# Designing a small binder for a cupredoxin surface

How does a small protein grip a surface that is both oily and charged? This site, on a cupredoxin family protein from Hyphomicrobiales, sets leucine, methionine and proline beside glutamates and exposed glycine backbone. A binder must cover the nonpolar patches without stranding polar groups. All structures and binding effects here come from computation, and none has been measured.

Target sequence: MSYFKNSAILALVLAMPLGLARGSEEQGHHGQDESSANGIPGDMNKPSRLVAVSMREGDGKMLFVPDAVTVAKGEQIHFQLRNDGELEHEFVLGTAEEFAEHAEKMKAPDTMHRGPNAVLLGPKASGDLVWKFTTPGDFEFACLIPGHLEAGMKGKVVVK

Starting binder, 64 residues: MIYVFYYSYKLKKGNWIKPKYVEYTEKQLKIFLKAFRNQVAKEHIEAYYKIFTEEEFEEFIKKQ

The predicted pose of the binder on its target:
Amino acid sequence: MSYFKNSAILALVLAMPLGLARGSEEQGHHGQDESSANGIPGDMNKPSRLVAVSMREGDGKMLFVPDAVTVAKGEQIHFQLRNDGELEHEFVLGTAEEFAEHAEKMKAPDTMHRGPNAVLLGPKASGDLVWKFTTPGDFEFACLIPGHLEAGMKGKVVVK
Amino acid sequence: MIYVFYYSYKLKKGNWIKPKYVEYTEKQLKIFLKAFRNQVAKEHIEAYYKIFTEEEFEEFIKKQ
């Protein structure tokens, strides 16, 4: 065990995961195909504003670049995503409340986010997400791979 | 070689999350751990973690 360099604190070992929450039901989002709190999947036959986003690690951080996007109500964004890092990362659109709830639950983390609002990218991979923002407000995007949100890997979307 | 990063942290409400884990190669673990420790220190989060080999983790889980 090559662990002794780190001063681990006592484990909260009693609370084993209950295992079976609903993590894998990706049969389409019967509540989310037409709604996320901030919008809906974009129509590829309509104009989009291109926003390139890099996912990366460096200088003791994991981050999105840029980590903030301002959007007009009704605007369709084409997120051009690139994982420039060495780790697997996600780009998940949502709200701070949704991400906080995710952090509290033991539910399966990454398989729940295979919906139209999420893209999972291995190292050096690229992907696209087209999204129409329909609701003004302060929203977020985040990496929900275990430990990455907790390490601060998130960004803001302001819909005006 | 694949390592398991097993962790928990204390919420502002005072309770600890149920432990989570993630697997990394050694190179990936070094990158991830530096980011995790920096953020935990920056935000003054009370956190616990332990790093296992896969075999060590299997034994650890059997004893829980």
């Amino acid at each position: 065990m090559s662990y002794f360099k780190n001063s681990a604190i006592l484990a909260l070992v009693l609370a084993m995961p209950l295992g079976l929450a609903r993590g894998s039901e990706e049969q389409g989002h019967h509540g989310q195909d037409e709604s996320s709190a901030n919008g809906i999947p974009g129509d590829m036959n309509k104009p989009s504003r291109l926003v390139a986003v890099s996912m990366r690690e460096g200088d003791g951080k994991m981050l999105f670049v840029p980590d903030a996007v301002t959007v007009a109500k009704g605007e369709q964004i084409h997120f051009q995503l690139r994982n420039d890092g060495e780790l697997e990362h996600e780009f998940v659109l949502g709200t701070a409340e949704e991400f906080a709830e995710h952090a509290e639950k033991m539910k399966a983390p990454d398989t729940m986010h295979r919906g139209p609002n999420a893209v999972l990218l291995g190292p050096k991979a690229s992907g696209d997400l087209v999204w129409k923002f329909t609701t003004p407000g302060d929203f977020e995007f985040a990496c929900l791979i275990p430990g990455h949100l907790e390490a601060g890997m998130k960004g803001k979307v302001v819909v005006k | 070689m694949i390592y398991v990063f097993y962790y928990s942290y204390k919420l502002k409400k005072g309770n600890w999350i149920k432990p989570k884990y993630v697997e990394y190669t050694e190179k990936q673990l070094k990158i991830f751990l530096k980011a995790f420790r920096n953020q935990v220190a920056k935000e003054h989060i009370e956190a616990y973690y332990k790093i296992f080999t896969e075999e060590e983790f299997e034994e650890f889980i059997k004893k829980q």

The binder presents its first helix and neighbouring strands to the site. Each candidate edits the working design, the best so far, and is compared with it. Edits are always to the binder.

## Candidate 1

Q: Is Gln39 to Gly, in the first helix, expected to enhance or reduce affinity?

A: It is expected to enhance it greatly. Gln39 rests on target Ala151 and Gly152, whereas glycine only grazes Glu150 and Ala151. The binder shifts, its Phe36 reaching target Gly147 and its Glu56 hydrogen-bonding to target Tyr3. Removing the side chain may let the helix seat better. Gly39 enters the working design.

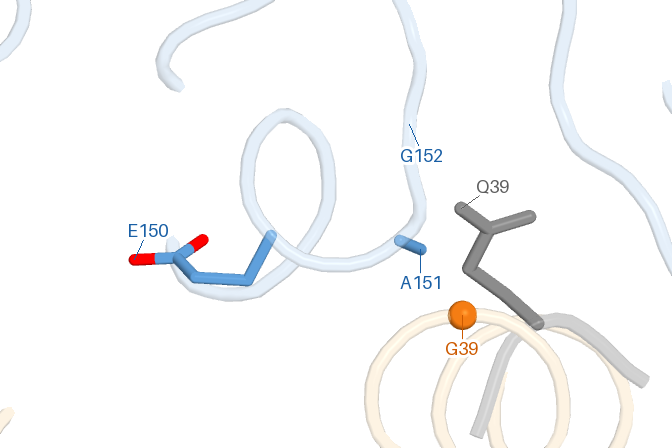
Gln39 to Gly near target Glu150, Ala151 and Gly152, with the old side chain gray, the new orange and target residues blue. In every panel, a dashed line is a polar contact in that particular model; a bond that most other predictions lack is treated as absent in the text.

## Candidate 2

Q: Are the helix edits Leu29 to Arg, Ile31 to Val and Lys34 to Gln predicted to strengthen or weaken binding?

A: They are predicted to weaken it sharply. Position 29 loses target Phe4, and the shorter Val31 keeps target Glu57 and Leu87 but misses Glu86. Gln34 still meets target Gly60. As the pose moves, binder Tyr7 and Glu56 lose hydrogen bonds to target Glu150 and Tyr3. Thinner packing may contribute, but no edit can be singled out.

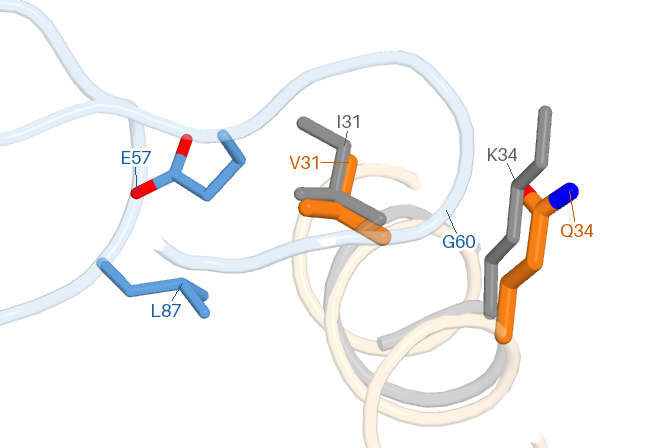
Ile31 to Val and Lys34 to Gln near target Glu57, Gly60 and Leu87, with the old binder laid onto the new pose.

## Candidate 3

Q: Can Lys20 to Arg with Tyr21 to Phe, in the second strand, be regarded as beneficial?

A: No, the pair is predicted to be inconsequential. Both residues leave target Ala21. Arg20 keeps Met106 and adds a salt bridge to Glu150 and a hydrogen bond to the Ala103 backbone, all on the target. Binder Glu56 loses its bond to target Tyr3, so gains and losses may cancel. Neither edit is kept.

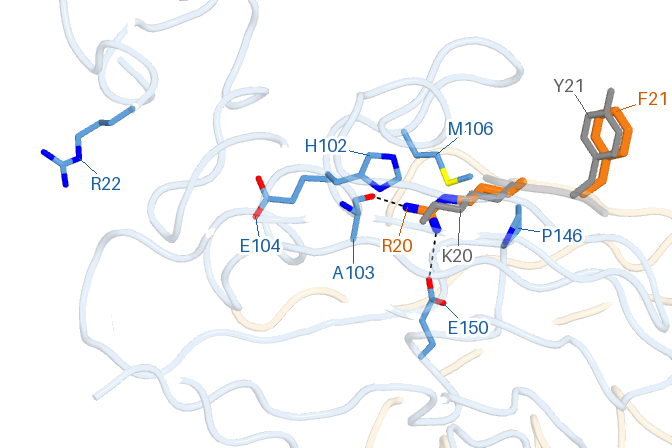
Lys20 to Arg and Tyr21 to Phe near target Ala103, Met106 and Glu150.

## Candidate 4

Q: With Glu26 to Asp in the first helix and Tyr49 to Met in the third strand, is binding predicted to be tighter?

A: No, much less tight. In the working design, Glu26 hydrogen-bonds to target Ser2 and Tyr49 lies against target Leu10. Aspartate has less reach and methionine lacks a ring, but the candidate cannot be placed reliably, so its contacts are unknown.

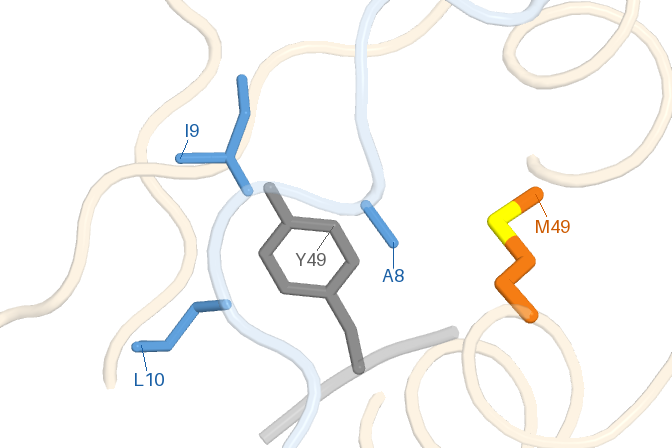
Tyr49 to Met near target Ala8, Ile9 and Leu10, with the candidate laid onto the earlier pose.

## Candidate 5

Q: Suppose the strand edits Val22 to Asn and Tyr49 to Ile are introduced. What happens to binding?

A: It is predicted to weaken greatly. Beforehand, Val22 just brushes target Pro146 and Tyr49 touches Leu10; afterwards, no dependable pose emerges. Both candidates lacking Tyr49 fare badly, hinting that its ring matters, though each carries another edit. Asparagine also generally suits strands less well than valine.

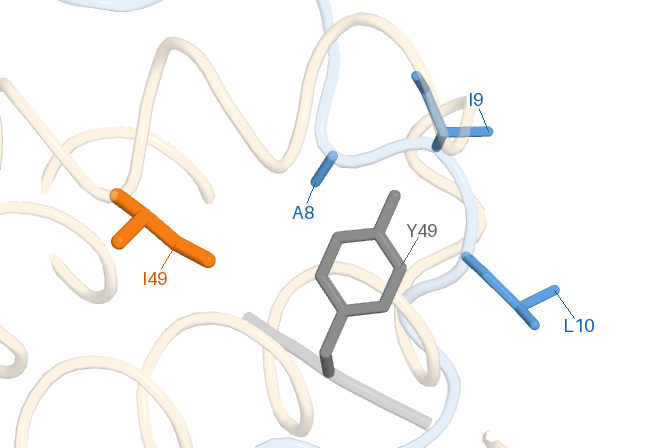
Tyr49 to Ile near target Ala8, Ile9 and Leu10, with the candidate laid onto the earlier pose.

## Candidate 6

Q: Is binding preserved with Tyr24 to Leu in the second strand, plus Ile31 to Leu and Ala35 to Ile in the helix?

A: No, it is predicted to fall steeply, and the pose is uncertain. Tyr24 normally covers target Leu87 and hydrogen-bonds to His148, a bond leucine's side chain cannot make. Ile31 fits against target Glu57, Glu86 and Leu87. Ala35 sits on target Lys61 and Met62, where isoleucine may be too bulky. Any of these edits could be responsible.

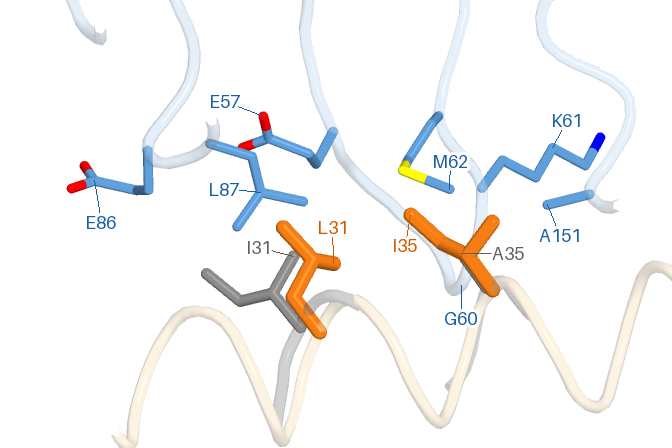
Ala35 to Ile and Ile31 to Leu near target Lys61, Met62 and Leu87, with the candidate laid onto the earlier pose.

## Candidate 7

Q: Are Tyr9 to Ile, in the first strand, and Ile17 to Thr, in a loop, expected to enhance or reduce affinity?

A: They are expected to enhance it. Ile9 gives up tyrosine's hydrogen bond to target Glu150 but still packs against that residue. Thr17 skims target Ala103 and Glu104, where isoleucine had no lasting contact. Binder Glu56 leaves target Tyr3, while binder Lys18 reaches target Met106 and binder Lys20 bonds to the target's Ala103 backbone. This reseating may explain the gain. Both edits carry forward.

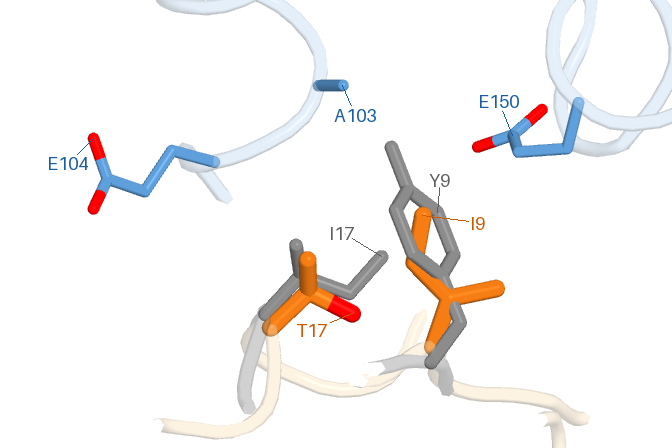
Tyr9 to Ile and Ile17 to Thr near target Ala103, Glu104 and Glu150, with the old binder laid onto the new pose.

## Candidate 8

Q: Is Ile9 to Gln predicted to strengthen or weaken binding?

A: It is predicted to weaken it severely. Glutamine hardly reaches target Glu150, on which isoleucine rests. Binder Lys20 and Val22 move onto target Pro146, and binder Lys18 leaves target Met106. Position 9 seems to need firm packing on Glu150, whose side chain has a nonpolar stem as well as a charged tip.

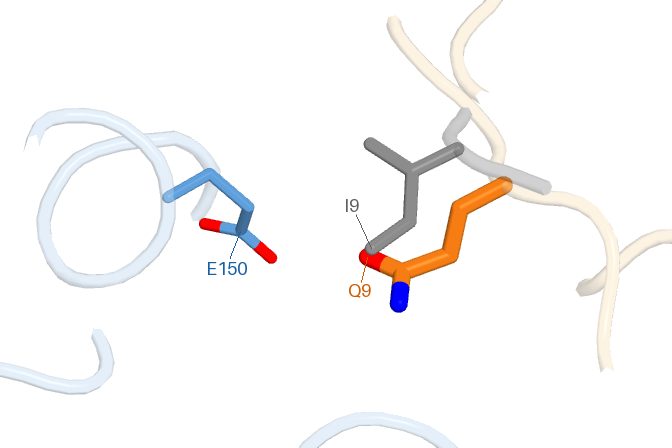
Ile9 to Gln beside target Glu150.

## Candidate 9

Q: Can the helix edits Ile31 to Leu and Phe32 to Ile be regarded as beneficial?

A: No, they are predicted to be highly detrimental. Leu31 retains target Glu57, Glu86 and Leu87. Phe32 spans target Met62, Gly147 and His148, but Ile32 reaches only Met62. Losing the broad ring is the likelier cause, although Leu31 also appears in the poorly faring candidate 6.

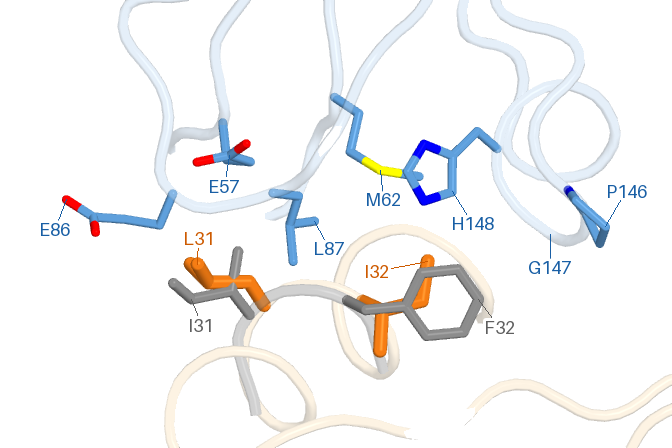
Phe32 to Ile and Ile31 to Leu near target Met62, Leu87, Gly147 and His148.

## Candidate 10

Q: With Val40 to Lys in the first helix and Tyr48 to Leu in the third strand, is binding predicted to be tighter?

A: No, less tight. Val40 only grazes target Glu150, and Lys40 finds no lasting partner despite its opposite charge. Neither residue at position 48 holds the target. The pose moves, but the contacts do not explain the decline.

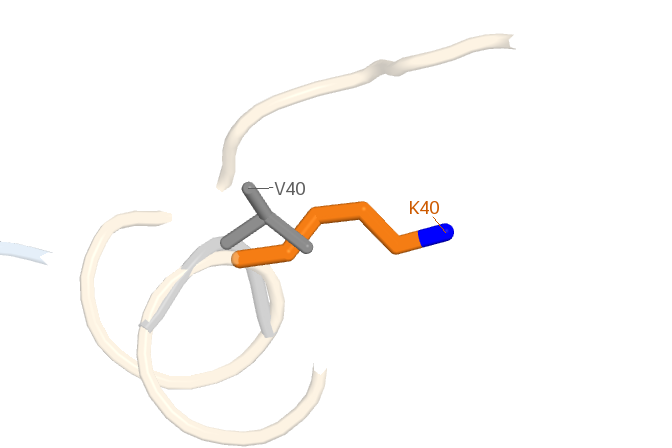
Val40 to Lys, with the old binder laid onto the new pose and no target residue close enough to draw.

## Candidate 11

Q: Suppose Lys18 to Gly, in a loop, and Phe32 to Tyr, in the helix, are introduced. What happens to binding?

A: It is predicted to weaken. Gly18 loses target Met106. Tyr32 keeps phenylalanine's partners, adds target Leu87 and hydrogen-bonds to the Pro146 backbone. However, binder Tyr7 stops packing on target Gly147 and Glu150. The added hydroxyl may disturb that fit, or glycine may loosen the loop.

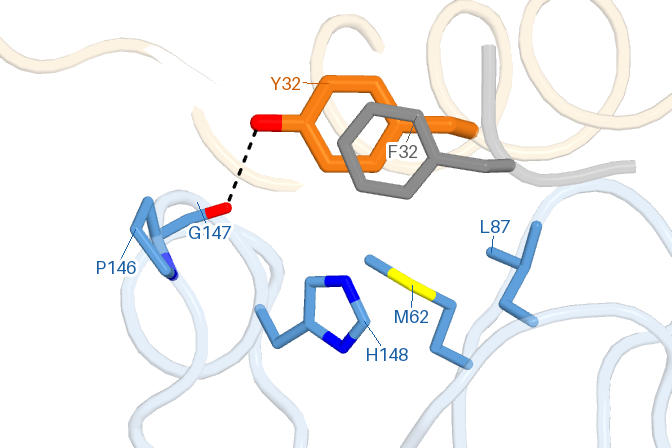
Phe32 to Tyr near target Met62, Leu87, Pro146, Gly147 and His148.

## Candidate 12

Q: Is binding preserved with Leu11 to Lys in a loop, plus Glu23 to Lys and Tyr48 to Lys in the strands?

A: It is predicted to be preserved and improved. Position 11 loses its packing on target Glu104, and none of the new lysines makes a lasting contact. The pose shifts, but direct contacts offer no explanation. Added positive charge may attract this glutamate-rich surface from a distance. All three edits join the working design.

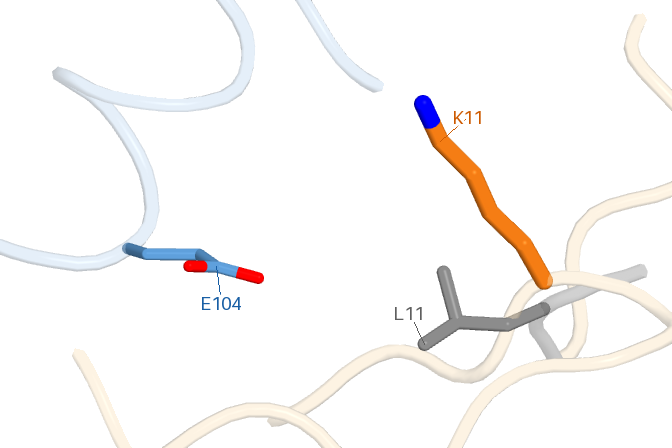
Leu11 to Lys near target Glu104.

## Candidate 13

Q: Are the strand edits Ile9 to Arg, Tyr21 to His and Glu46 to Gln expected to enhance or reduce affinity?

A: They are expected to do neither. Arg9 keeps the packing on target Glu150. Position 21 goes from brushing target Pro109 and Pro146 to brushing Pro146 alone, and position 46 stays unengaged. Binder Lys20 and Val22 gain target Pro146 and binder Phe36 gains target Glu150, while binder Phe32 loses target Leu87, perhaps an even trade. The working design stands.

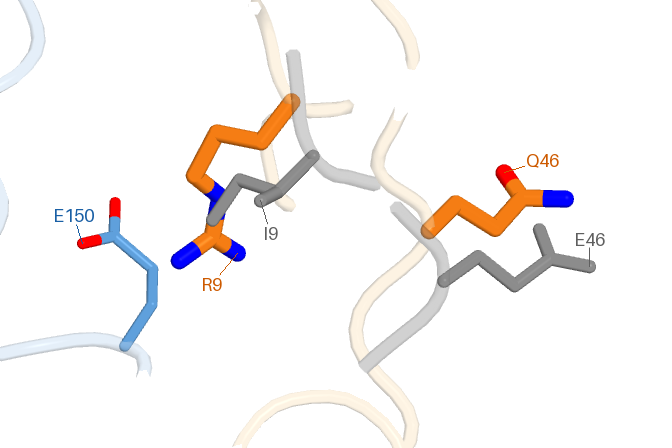
Ile9 to Arg and Glu46 to Gln, with target Glu150.

## Candidate 14

Q: Is Ile9 to Arg alone predicted to strengthen or weaken binding?

A: Neither; predicted binding stays about the same. Arginine packs on target Glu150 and adds a salt bridge. Again binder Lys20 and Phe36 gain packing while Phe32 loses target Leu87. Tyrosine, isoleucine and arginine all rest on Glu150, unlike glutamine, so packing appears to matter more here than polar pairing. Ile9 stays.

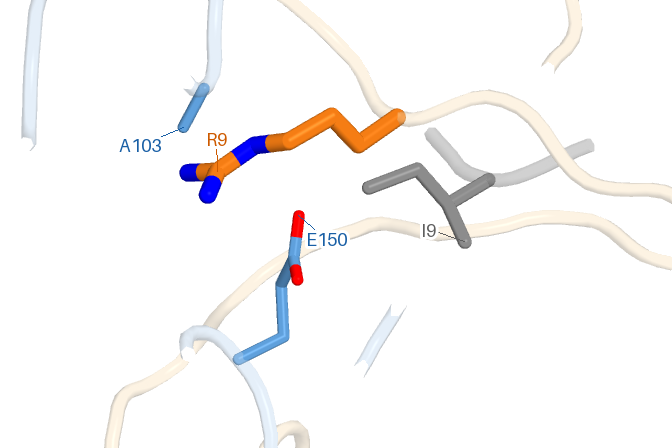
Ile9 to Arg near target Ala103 and Glu150.

## Candidate 15

Q: Can Gly39 to Gln, restoring the starting residue, be regarded as beneficial?

A: No, it is predicted to be detrimental. Glutamine regains target Ala151 and Gly152, which glycine leaves largely untouched, but the binder shifts and its Phe32 loses target Leu87. As candidate 1 suggests, this side chain may prop the helix away from a better fit. Gly39 stays.

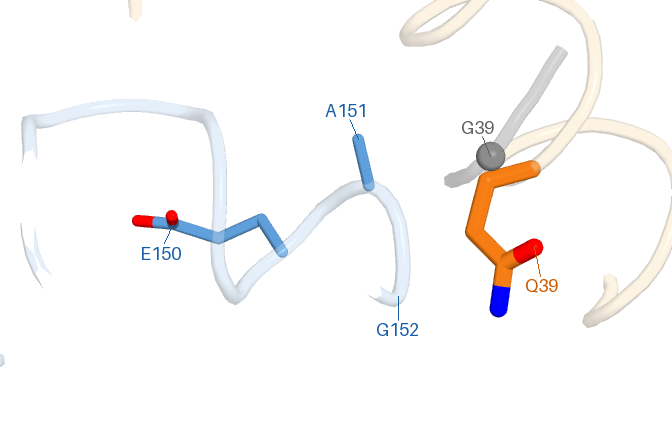
Gly39 to Gln near target Glu150, Ala151 and Gly152.

## Candidate 16

Q: With Lys18 to Tyr in the loop and Lys20 to Pro in the second strand, is binding predicted to be tighter?

A: No, less tight. Lys18 has no lasting contact at this stage, and tyrosine merely skims target Met106. Pro20 lies against target Met106, Lys107 and Pro146, but forfeits lysine's salt bridge to Glu150 and hydrogen bond to the Ala103 backbone. That loss is a plausible cause, and proline may also distort the strand.

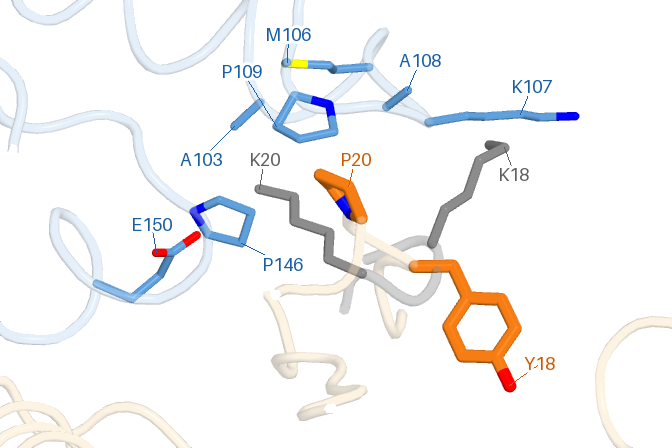
Lys20 to Pro and Lys18 to Tyr near target Ala103, Met106, Pro146 and Glu150.

## The final design

Candidate 12 is the best overall, with a confidently modelled interface and predicted binding far better than at the start. It carries Tyr9 to Ile, Leu11 to Lys, Ile17 to Thr, Glu23 to Lys, Gln39 to Gly and Tyr48 to Lys.

Final sequence: MIYVFYYSIKKKKGNWTKPKYVKYTEKQLKIFLKAFRNGVAKEHIEAKYKIFTEEEFEEFIKKQ

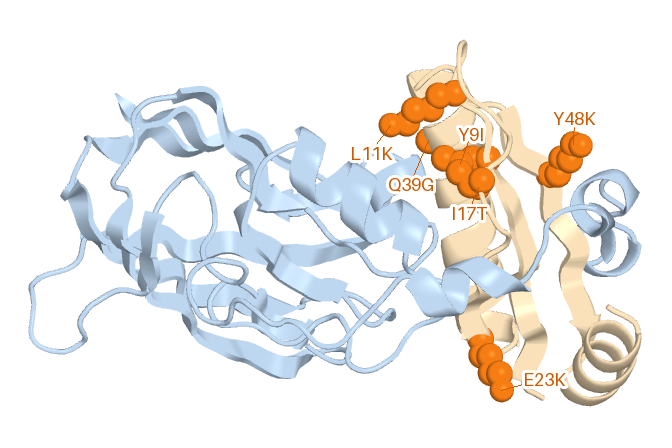
The final complex, with the target pale blue, the binder pale orange and side chains that differ from the start as orange spheres.

## What this target wants

The predictions favor a closely seated helix. Binder Phe32 spreads over target Met62, Leu87, Gly147 and His148, while binder Ile31 covers target Glu57, Glu86 and Leu87. Small residues suit binder positions 35 and 39, with the firmest evidence for Gly39. Binder Lys27, Gln28 and Asn38, never edited, add polar links to target Glu86 and Gly60.

On the strands, the predictions favor surrounding target Glu150 with a hydrogen-bonding Tyr7, a well-packed isoleucine or arginine at position 9, and lysine or arginine at position 20. Binder Tyr24 supplies a ring for target Leu87 and a hydrogen bond to His148. Lysines at binder positions 11, 23 and 48 help as a group, though added positive charge does not help everywhere.

The clearest things to avoid in the binder are glutamine at position 9 or 39. Replacing Tyr24, Ile31, Phe32 or Tyr49, enlarging Ala35 and placing proline at position 20 also look unfavorable, though each is tested only alongside other edits. An extra contact is not enough by itself: the predictions favor edits that suit the fit of the whole binder.